User: The target is ribonuclease P/MRP protein subunit POP5 from Rhizophagus.

Target sequence: MVRLKNRWLLFEVIFEDTFYVSSSSSSSPPSQKLEALSTRDVYSAIKDSVQINFGDYGVGCIAASISVKYFSPFTNIGVLRISRDHYHIVWGAMTFITQIKTRKCLIRVLHLGGTIKQCQLSAINYDRDQILLLRRQAELRGENT

Starting minibinder: GSSLFELFRRLFTKLLRNPRADFEEDFEEAEDIFRKIAEKAEDEDDELTRILIDQLEGFLDVAKIIFRRRRRRR

Predicted structure:
Amino acid sequence: MVRLKNRWLLFEVIFEDTFYVSSSSSSSPPSQKLEALSTRDVYSAIKDSVQINFGDYGVGCIAASISVKYFSPFTNIGVLRISRDHYHIVWGAMTFITQIKTRKCLIRVLHLGGTIKQCQLSAINYDRDQILLLRRQAELRGENT
Amino acid sequence: GSSLFELFRRLFTKLLRNPRADFEEDFEEAEDIFRKIAEKAEDEDDELTRILIDQLEGFLDVAKIIFRRRRRRR
Repeated sequence: MVRLKNRWLLFEVIFEDTFYVSSSSSSSPPSQKLEALSTRDVYSAIKDSVQINFGDYGVGCIAASISVKYFSPFTNIGVLRISRDHYHIVWGAMTFITQIKTRKCLIRVLHLGGTIKQCQLSAINYDRDQILLLRRQAELRGENT
Repeated sequence: GSSLFELFRRLFTKLLRNPRADFEEDFEEAEDIFRKIAEKAEDEDDELTRILIDQLEGFLDVAKIIFRRRRRRR
């Protein structure tokens, strides 16, 4: 068993307004008009969800150990660190987020690991698999309109 | 409304807030609620809903780990 002090969560913020566009025919313009999330926006949403769902107890548990290390506004994939004793609070808080700012969304945990390298590898594999999936979907549509 | 998802959310957050709660019976109830939610979500055949259900299942799994830690090895 690996002895680890921290847990690393690889997560993705999936917005309802762009999700169905990418999984069906695209009729929308580029999403440049949609507000890009910052790392701060993501952190605030998580902390607010912890407060709502787990109360002051939850906030107290995570306040010293949570850190959003990376968040890409282009892929909406991020990496955060949290103590191994309290990662369930962050996982739960993410599960129950239904909106960030004005956009309906959900947050999916893609990987839980003991090292940031495992999260980086999972992100690379996830990105590769998503590209292959999009290519296969395009092939199945026969490039119809 | 008071959907099964909302009931599941409230039950689990209540259990996780209170580390001394008697979780075994409540945990079985939460699993039953999750199974009903998953069955209902399958009928909708919606990809975003399937992703949410997978995320809920993951949360249930991590909650099991936490309850096992609270019970301590005997």

Expert: All structures and outcomes here are computed predictions, plausible but unverified by measurement.

User: The first mutant changes binder Leu16 to Lys, Asp46 to Thr, Glu47 to Val and Leu52 to Gln. Leu16 rests on target Phe54 and His88, loop residue Asp46 hydrogen-bonds to target Tyr20, Glu47 touches target Phe19, and Leu52 grazes the surface. With only these differences, would binding remain the same?

Expert: No, predicted binding drops sharply, and no reliable pose emerges. Charge beside target Phe54 may be costly, but the four effects are inseparable. The starting design remains the incumbent, the best so far.

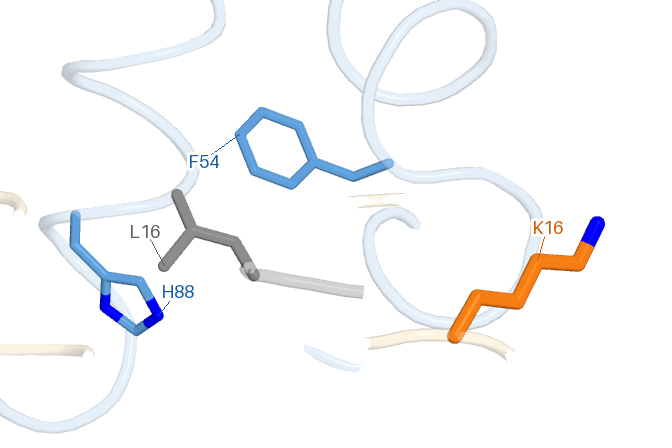
Leu16 to Lys is overlaid on the earlier pose near target Phe54 and His88, with the old side chain gray, the new orange and target residues blue. Only one of the repeated predictions is pictured each time, with dashes for its possible hydrogen bonds; the description keeps to bonds found in a majority of the models.

User: Binder Arg17 hydrogen-bonds to target Asn53's backbone, Leu48 and Ile51 share target Phe19, and Ile65 grazes target Tyr87. Is combining Arg17 to Val, Leu48 to Phe, Ile51 to Trp and Ile65 to Glu harmful or helpful?

Expert: Very harmful, the prediction suggests, leaving the binder's placement uncertain. Two larger rings may crowd the patch around target Phe19.

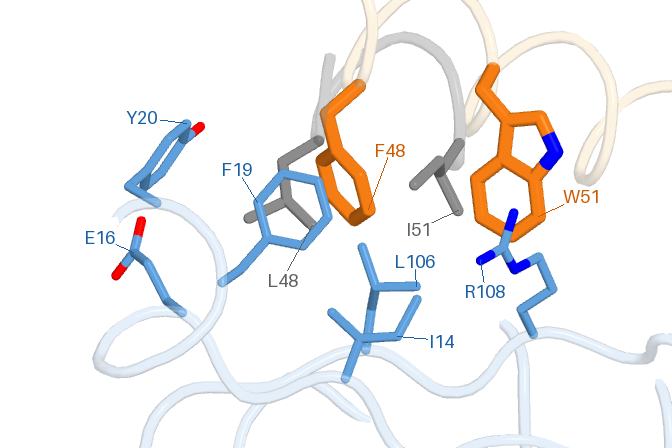
Leu48 to Phe and Ile51 to Trp are overlaid on the earlier pose around target Phe19 and Leu106.

User: Binder Thr13 lies against target Asn53, Phe54 and Phe96, and Leu56 against target Thr95. What is the expected outcome of Thr13 to Ile with Leu56 to Arg?

Expert: Probably much weaker binding, with no dependable pose. Burying arginine's charge could be responsible, as could isoleucine's extra bulk.

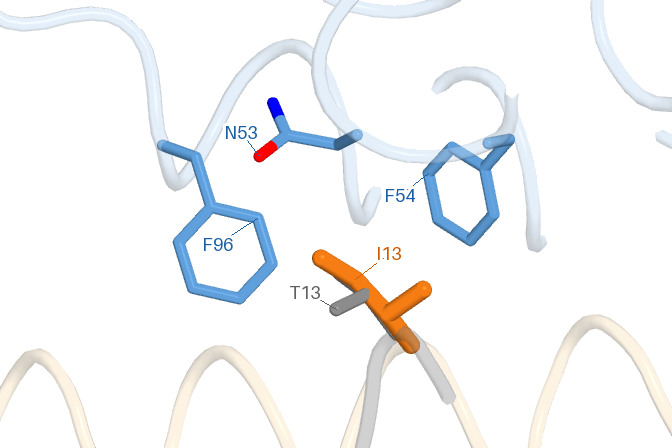
Thr13 to Ile appears beside target Asn53, Phe54 and Phe96.

User: Arg9, in the binder's first helix, hydrogen-bonds to target Asn53 and leans on Phe96. Claim: Arg9 to Tyr beats the incumbent. Agree or disagree?

Expert: Disagree; it is predicted to bind far worse. Tyrosine keeps both partners and the hydrogen bond, so the contacts don't explain the loss. Arginine's charge or flexibility may matter.

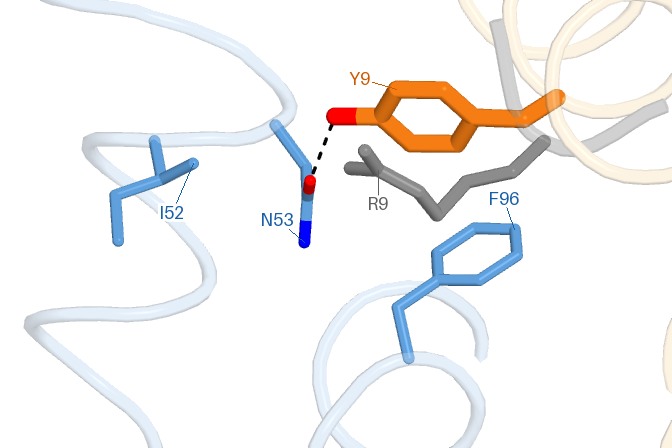
Arg9 to Tyr appears with target Ile52, Asn53 and Phe96.

User: Binder Leu16 meets target Phe54, Glu47 and Ile51 meet target Phe19, and Ile65 skims target Tyr87. Would binding stay the same with Leu16 to Tyr, Glu47 to Ile, Ile51 to Ala and Ile65 to Lys?

Expert: No, modelled binding falls steeply, and the pose is unresolved. Alanine may leave a hydrophobic gap, while tyrosine may be too large.

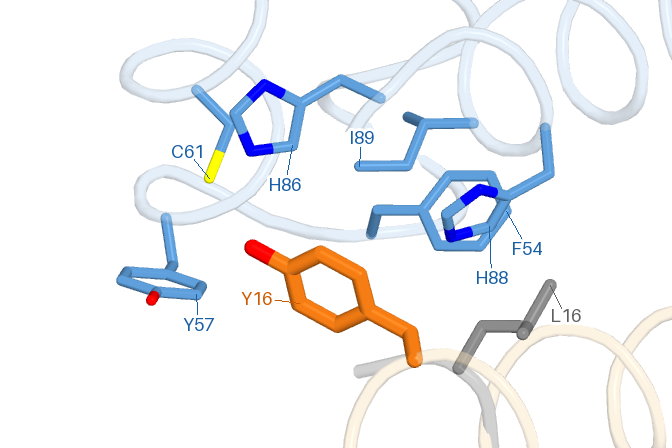
Leu16 to Tyr is shown among target Phe54, Tyr57 and His88.

User: Binder Gln55 hydrogen-bonds to target Thr95 and Val109's backbone, while Leu16, Ile51 and Leu56 touch target Phe54, Phe19 and Thr95, respectively. Do Leu16 to Ile, Ile51 to Ala, Gln55 to Met and Leu56 to Val together harm or help?

Expert: They apparently do great harm to predicted binding, and no clear pose results. Methionine cannot replace glutamine's hydrogen bonds, and the smaller side chains probably loosen packing.

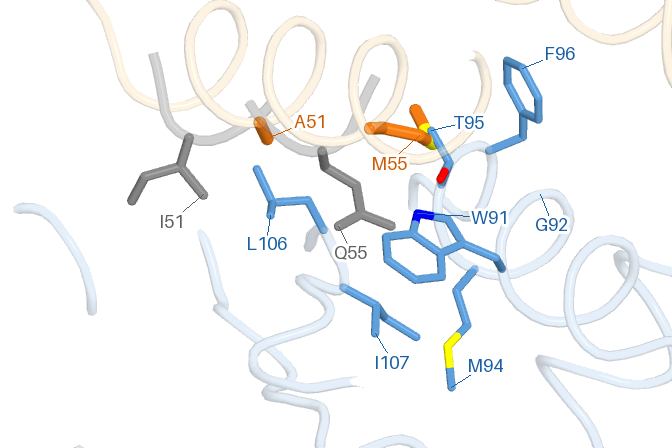
Gln55 to Met and Ile51 to Ala are superimposed on the earlier pose near target Thr95 and Leu106.

User: Binder Ile51 and Gln55 contact target Arg108, while Ile65 and Arg69 brush target Tyr87 and Arg84, respectively. What is expected from Ile51 to Leu, Gln55 to Asp, Ile65 to Phe and Arg69 to Glu?

Expert: Probably greatly diminished binding, without a trustworthy pose. Aspartate may be too short to reach target Val109's backbone, though no substitution is isolated.

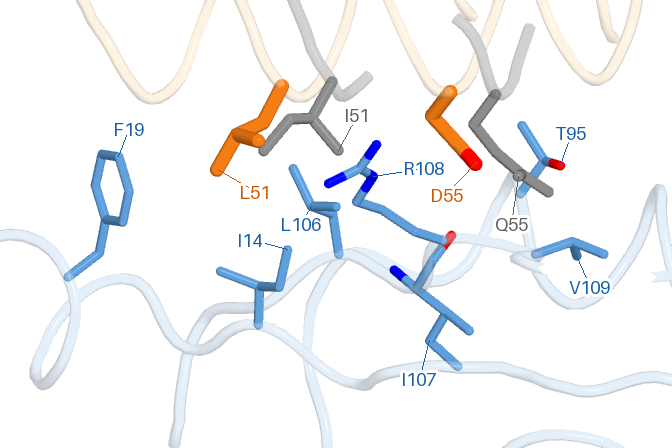
Gln55 to Asp and Ile51 to Leu appear near target Phe19, Arg108 and Val109.

User: Binder Phe59 covers target Trp91, Gly92 and Phe96, and Arg9 bonds to target Asn53. Claim: Arg9 to His with Phe59 to Trp improves binding. Agree?

Expert: Disagree; computed binding is far worse, and the placement is uncertain. Tryptophan may overfill its site, and histidine lacks arginine's reach.

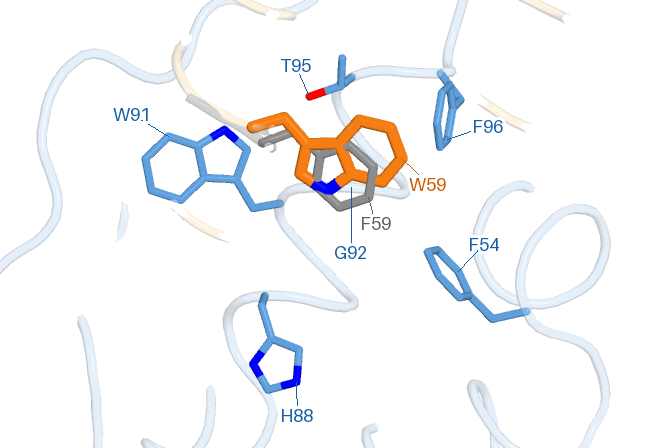
Phe59 to Trp is drawn with target Trp91, Gly92 and Phe96.

User: Binder Gln55 sits against target Thr95, Arg108 and Val109. If Gln55 to Arg were the only difference, would binding remain the same?

Expert: No, it is predicted to decrease greatly, with no convincing pose. A long, positive side chain beside target Arg108 likely brings repulsion or crowding.

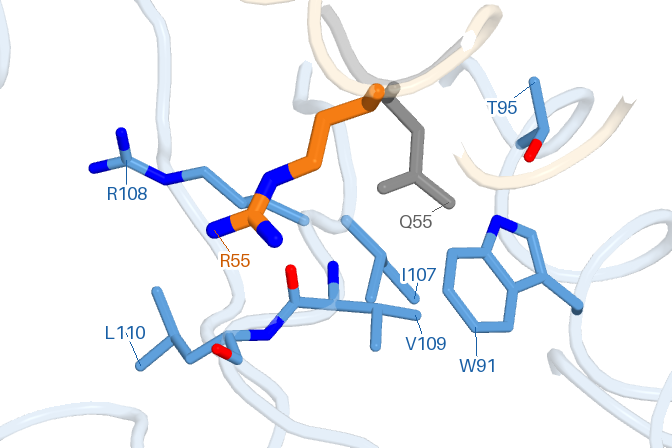
Gln55 to Arg is overlaid on the earlier pose beside target Thr95, Arg108 and Val109.

User: Is Phe59 to Leu, where the binder's third helix meets target Trp91, Gly92 and Phe96, harmful or helpful?

Expert: Helpful, according to the prediction. Leucine keeps those partners and adds target Thr95, which binder Leu56 largely releases. Binder Phe12 now reaches target Phe96, and Leu52 reaches target Leu106. A smaller hydrophobic residue may let the helices settle better. This mutant becomes the incumbent.

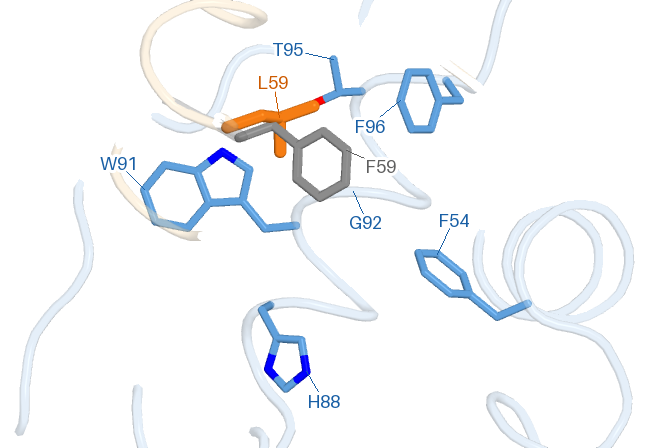
Phe59 to Leu appears among target Trp91, Gly92, Thr95 and Phe96.

User: Binder Glu47 rests on target Phe19. What is the expected outcome of Glu47 to Lys?

Expert: Probably unchanged binding. Lysine touches the same ring, suggesting that this contact depends little on charge. The incumbent keeps Glu47.

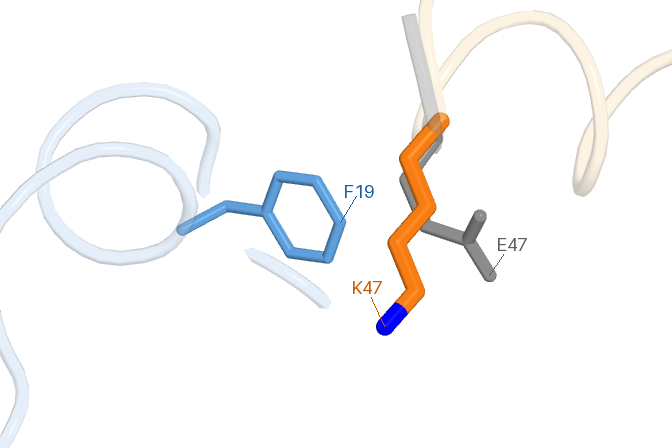
Glu47 to Lys is shown beside target Phe19.

User: Binder Glu47 touches target Phe19, Leu56 skims target Thr95 and Phe96, and Ile66 and, faintly, Arg70 meet target His88. Claim: Glu47 to Lys, Leu56 to Phe, Ile66 to Pro and Arg70 to Met make a better binder. Agree?

Expert: Disagree; predicted binding is much worse. Lys47 keeps its contact and Phe56 presses on target Thr95 and Phe96, but Pro66 and Met70 make no lasting contact. Proline plausibly disrupts the third helix.

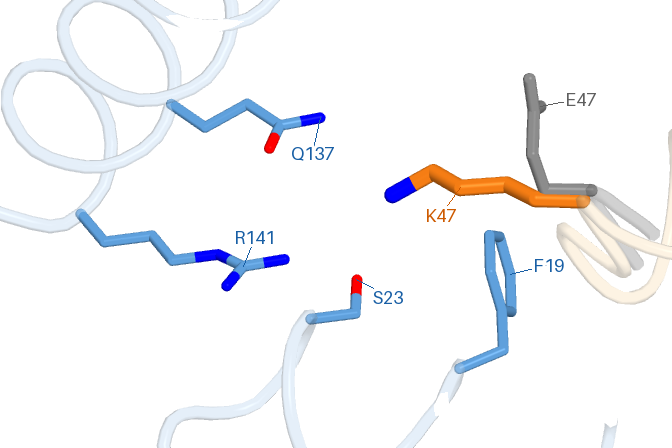
Glu47 to Lys appears with target Phe19, Ser23, Gln137 and Arg141.

User: Binder Glu47 contacts target Phe19, and Gln55 contacts target Thr95 and Arg108. Would Glu47 to Met with Gln55 to Met leave binding the same?

Expert: No, computed binding falls heavily, although both retain those partners and Met55 adds target Leu106 and Ile107. Since position 47 tolerates lysine, lost polarity at 55 seems the likelier cause.

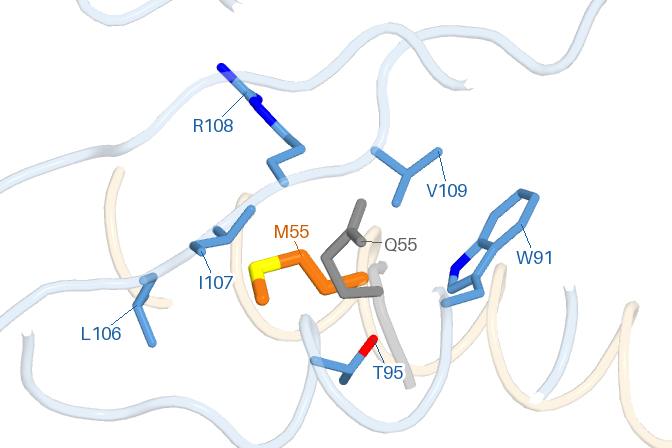
Gln55 to Met is drawn with target Thr95, Leu106, Ile107 and Arg108.

User: Binder Leu48 and Ile51 touch target Phe19, Leu52 touches target Leu106, and Leu59 touches target Trp91. Is combining Leu48 to Asp, Ile51 to Met, Leu52 to Ile and Leu59 to Pro harmful or helpful?

Expert: Severely harmful in the prediction, with no reliable placement. Aspartate brings charge to a largely hydrophobic patch, and proline probably distorts the helix.

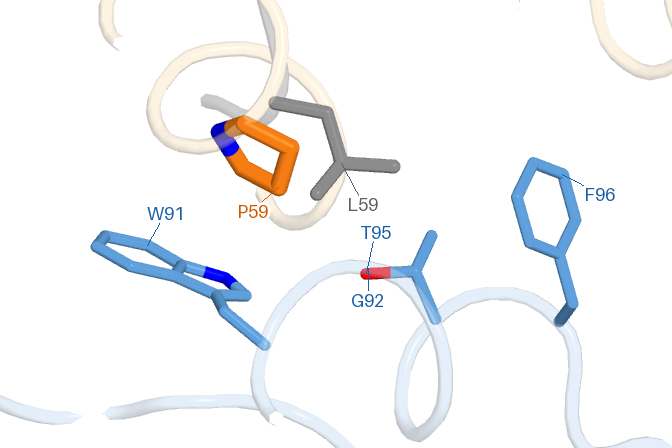
Leu59 to Pro appears near target Trp91, Gly92, Thr95 and Phe96.

User: Binder Phe8 and Arg9 share target Phe96, Asp46 hydrogen-bonds to target Tyr20, and Arg70 grazes target His88. What is expected from Phe8 to Gln, Arg9 to Tyr, Asp46 to Arg and Arg70 to Trp?

Expert: Probably far weaker binding, with the pose unresolved. Arg9 to Tyr, damaging alone in the starting design, may be enough to explain it.

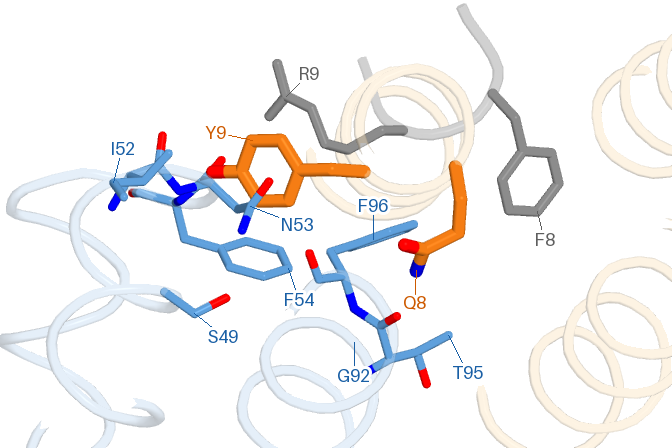
Arg9 to Tyr and Phe8 to Gln are superimposed on the earlier pose near target Asn53 and Phe96.

User: Binder Thr13 meets target Asn53 and Phe54, while second-helix Phe34 has no stable target contact. Claim: Thr13 to Val with Phe34 to Tyr beats the incumbent. Agree or disagree?

Expert: Agree, it is predicted to bind better, and both substitutions carry forward. Val13 keeps the same partners, Tyr34 stays uninvolved, and binder Arg17 releases target Phe54. Replacing threonine's hydroxyl with a methyl may suit that ring, though Tyr34 could contribute indirectly.

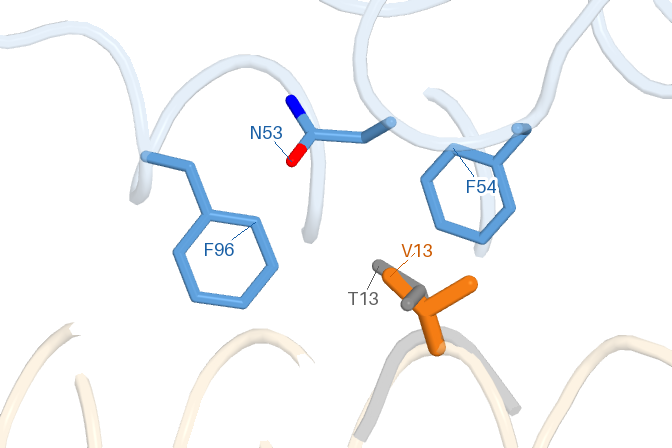
Thr13 to Val is shown with target Asn53, Phe54 and Phe96.

User: Binder Leu16 touches target Phe54 and His88; Ile51 touches target Phe19, Leu106 and Arg108; Gln55 meets target Arg108 and Val109; Gly58 has no steady partner. Would binding stay the same with Leu16 to Val, Ile51 to Leu, Gln55 to Glu and Gly58 to Lys?

Expert: No, predicted binding increases, and all four enter the incumbent. Val16 retains both partners, while Leu51 loses target Leu106. Glu55 forms a salt bridge with target Arg108, Lys58 lies against target Trp91, and both hydrogen-bond to target Val109's backbone. These gains may outweigh repulsion between Lys58 and target Arg108, but no substitution earns sole credit.

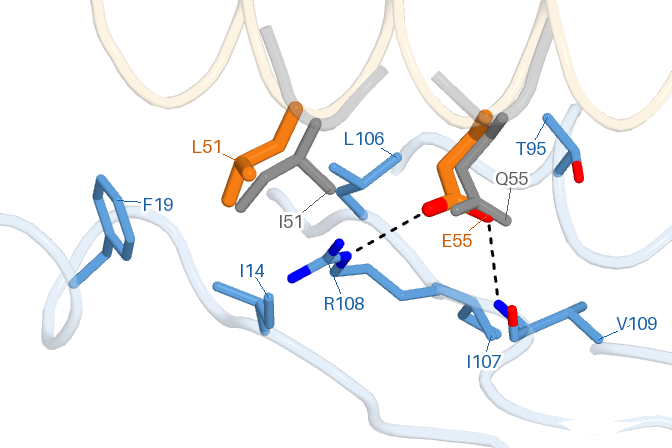
Gln55 to Glu and Ile51 to Leu appear beside target Phe19, Arg108 and Val109.

User: Binder Arg9 bonds to target Asn53, Leu51 touches target Phe19 and Arg108, Arg70 brushes target His88, and Arg73 lies near target Arg84. Do Arg9 to Glu, Leu51 to Glu, Arg70 to Tyr and Arg73 to Phe harm or help?

Expert: They harm predicted binding greatly, leaving no dependable pose. Reversing charge at 9 and adding it at 51 probably outweigh any relief of repulsion at 73.

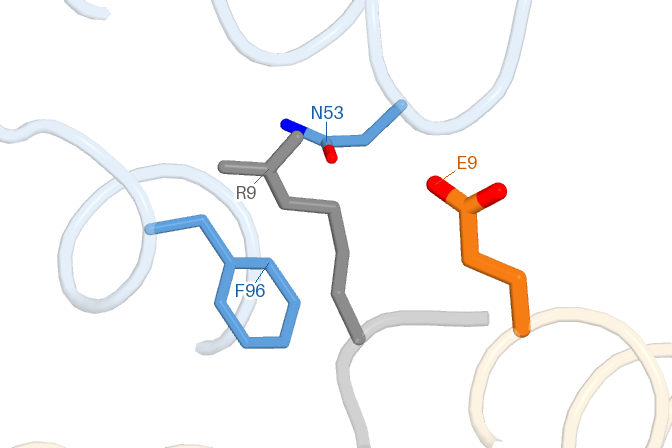
Arg9 to Glu is overlaid on the earlier pose beside target Asn53 and Phe96.

User: Which design is best overall?

Expert: The incumbent carrying Val13, Val16, Tyr34, Leu51, Glu55, Lys58 and Leu59. Its interface is confidently modelled, and its predicted binding far exceeds the starting design's.

Final sequence: GSSLFELFRRLFVKLVRNPRADFEEDFEEAEDIYRKIAEKAEDEDDELTRLLIDELEKLLDVAKIIFRRRRRRR

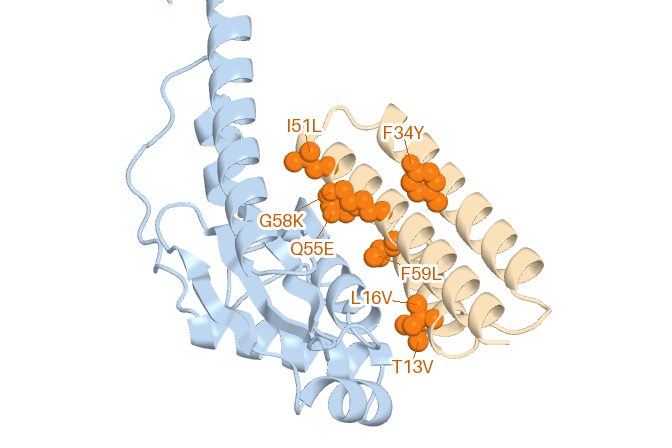
The final complex shows the target in pale blue, the binder in pale orange and substituted side chains as orange spheres.

User: What does this target want from a binder?

Expert: The predictions favor two largely hydrophobic helical faces. On the first helix, binder Phe5, Phe8 and Phe12 gather around target Phe96, valines at 13 and 16 meet target Phe54, and Arg9 hydrogen-bonds to target Asn53.

On the third, leucines at 48, 51 and 52 cover the patch around target Phe19 and Leu106, leucine suits 59 better than phenylalanine, and Val62 and Ile66 meet target His88. The favored polar contacts join binder Asp46 to target Tyr20, Glu55 to target Arg108, and Glu55 and Lys58 to target Val109's backbone. Position 47 accepts either charge.

The predictions argue most directly against tyrosine at 9 and arginine at 55. Combined substitutions also suggest avoiding helical prolines, oversized rings in packed sites, and charges at 16, 48, 51 or 56.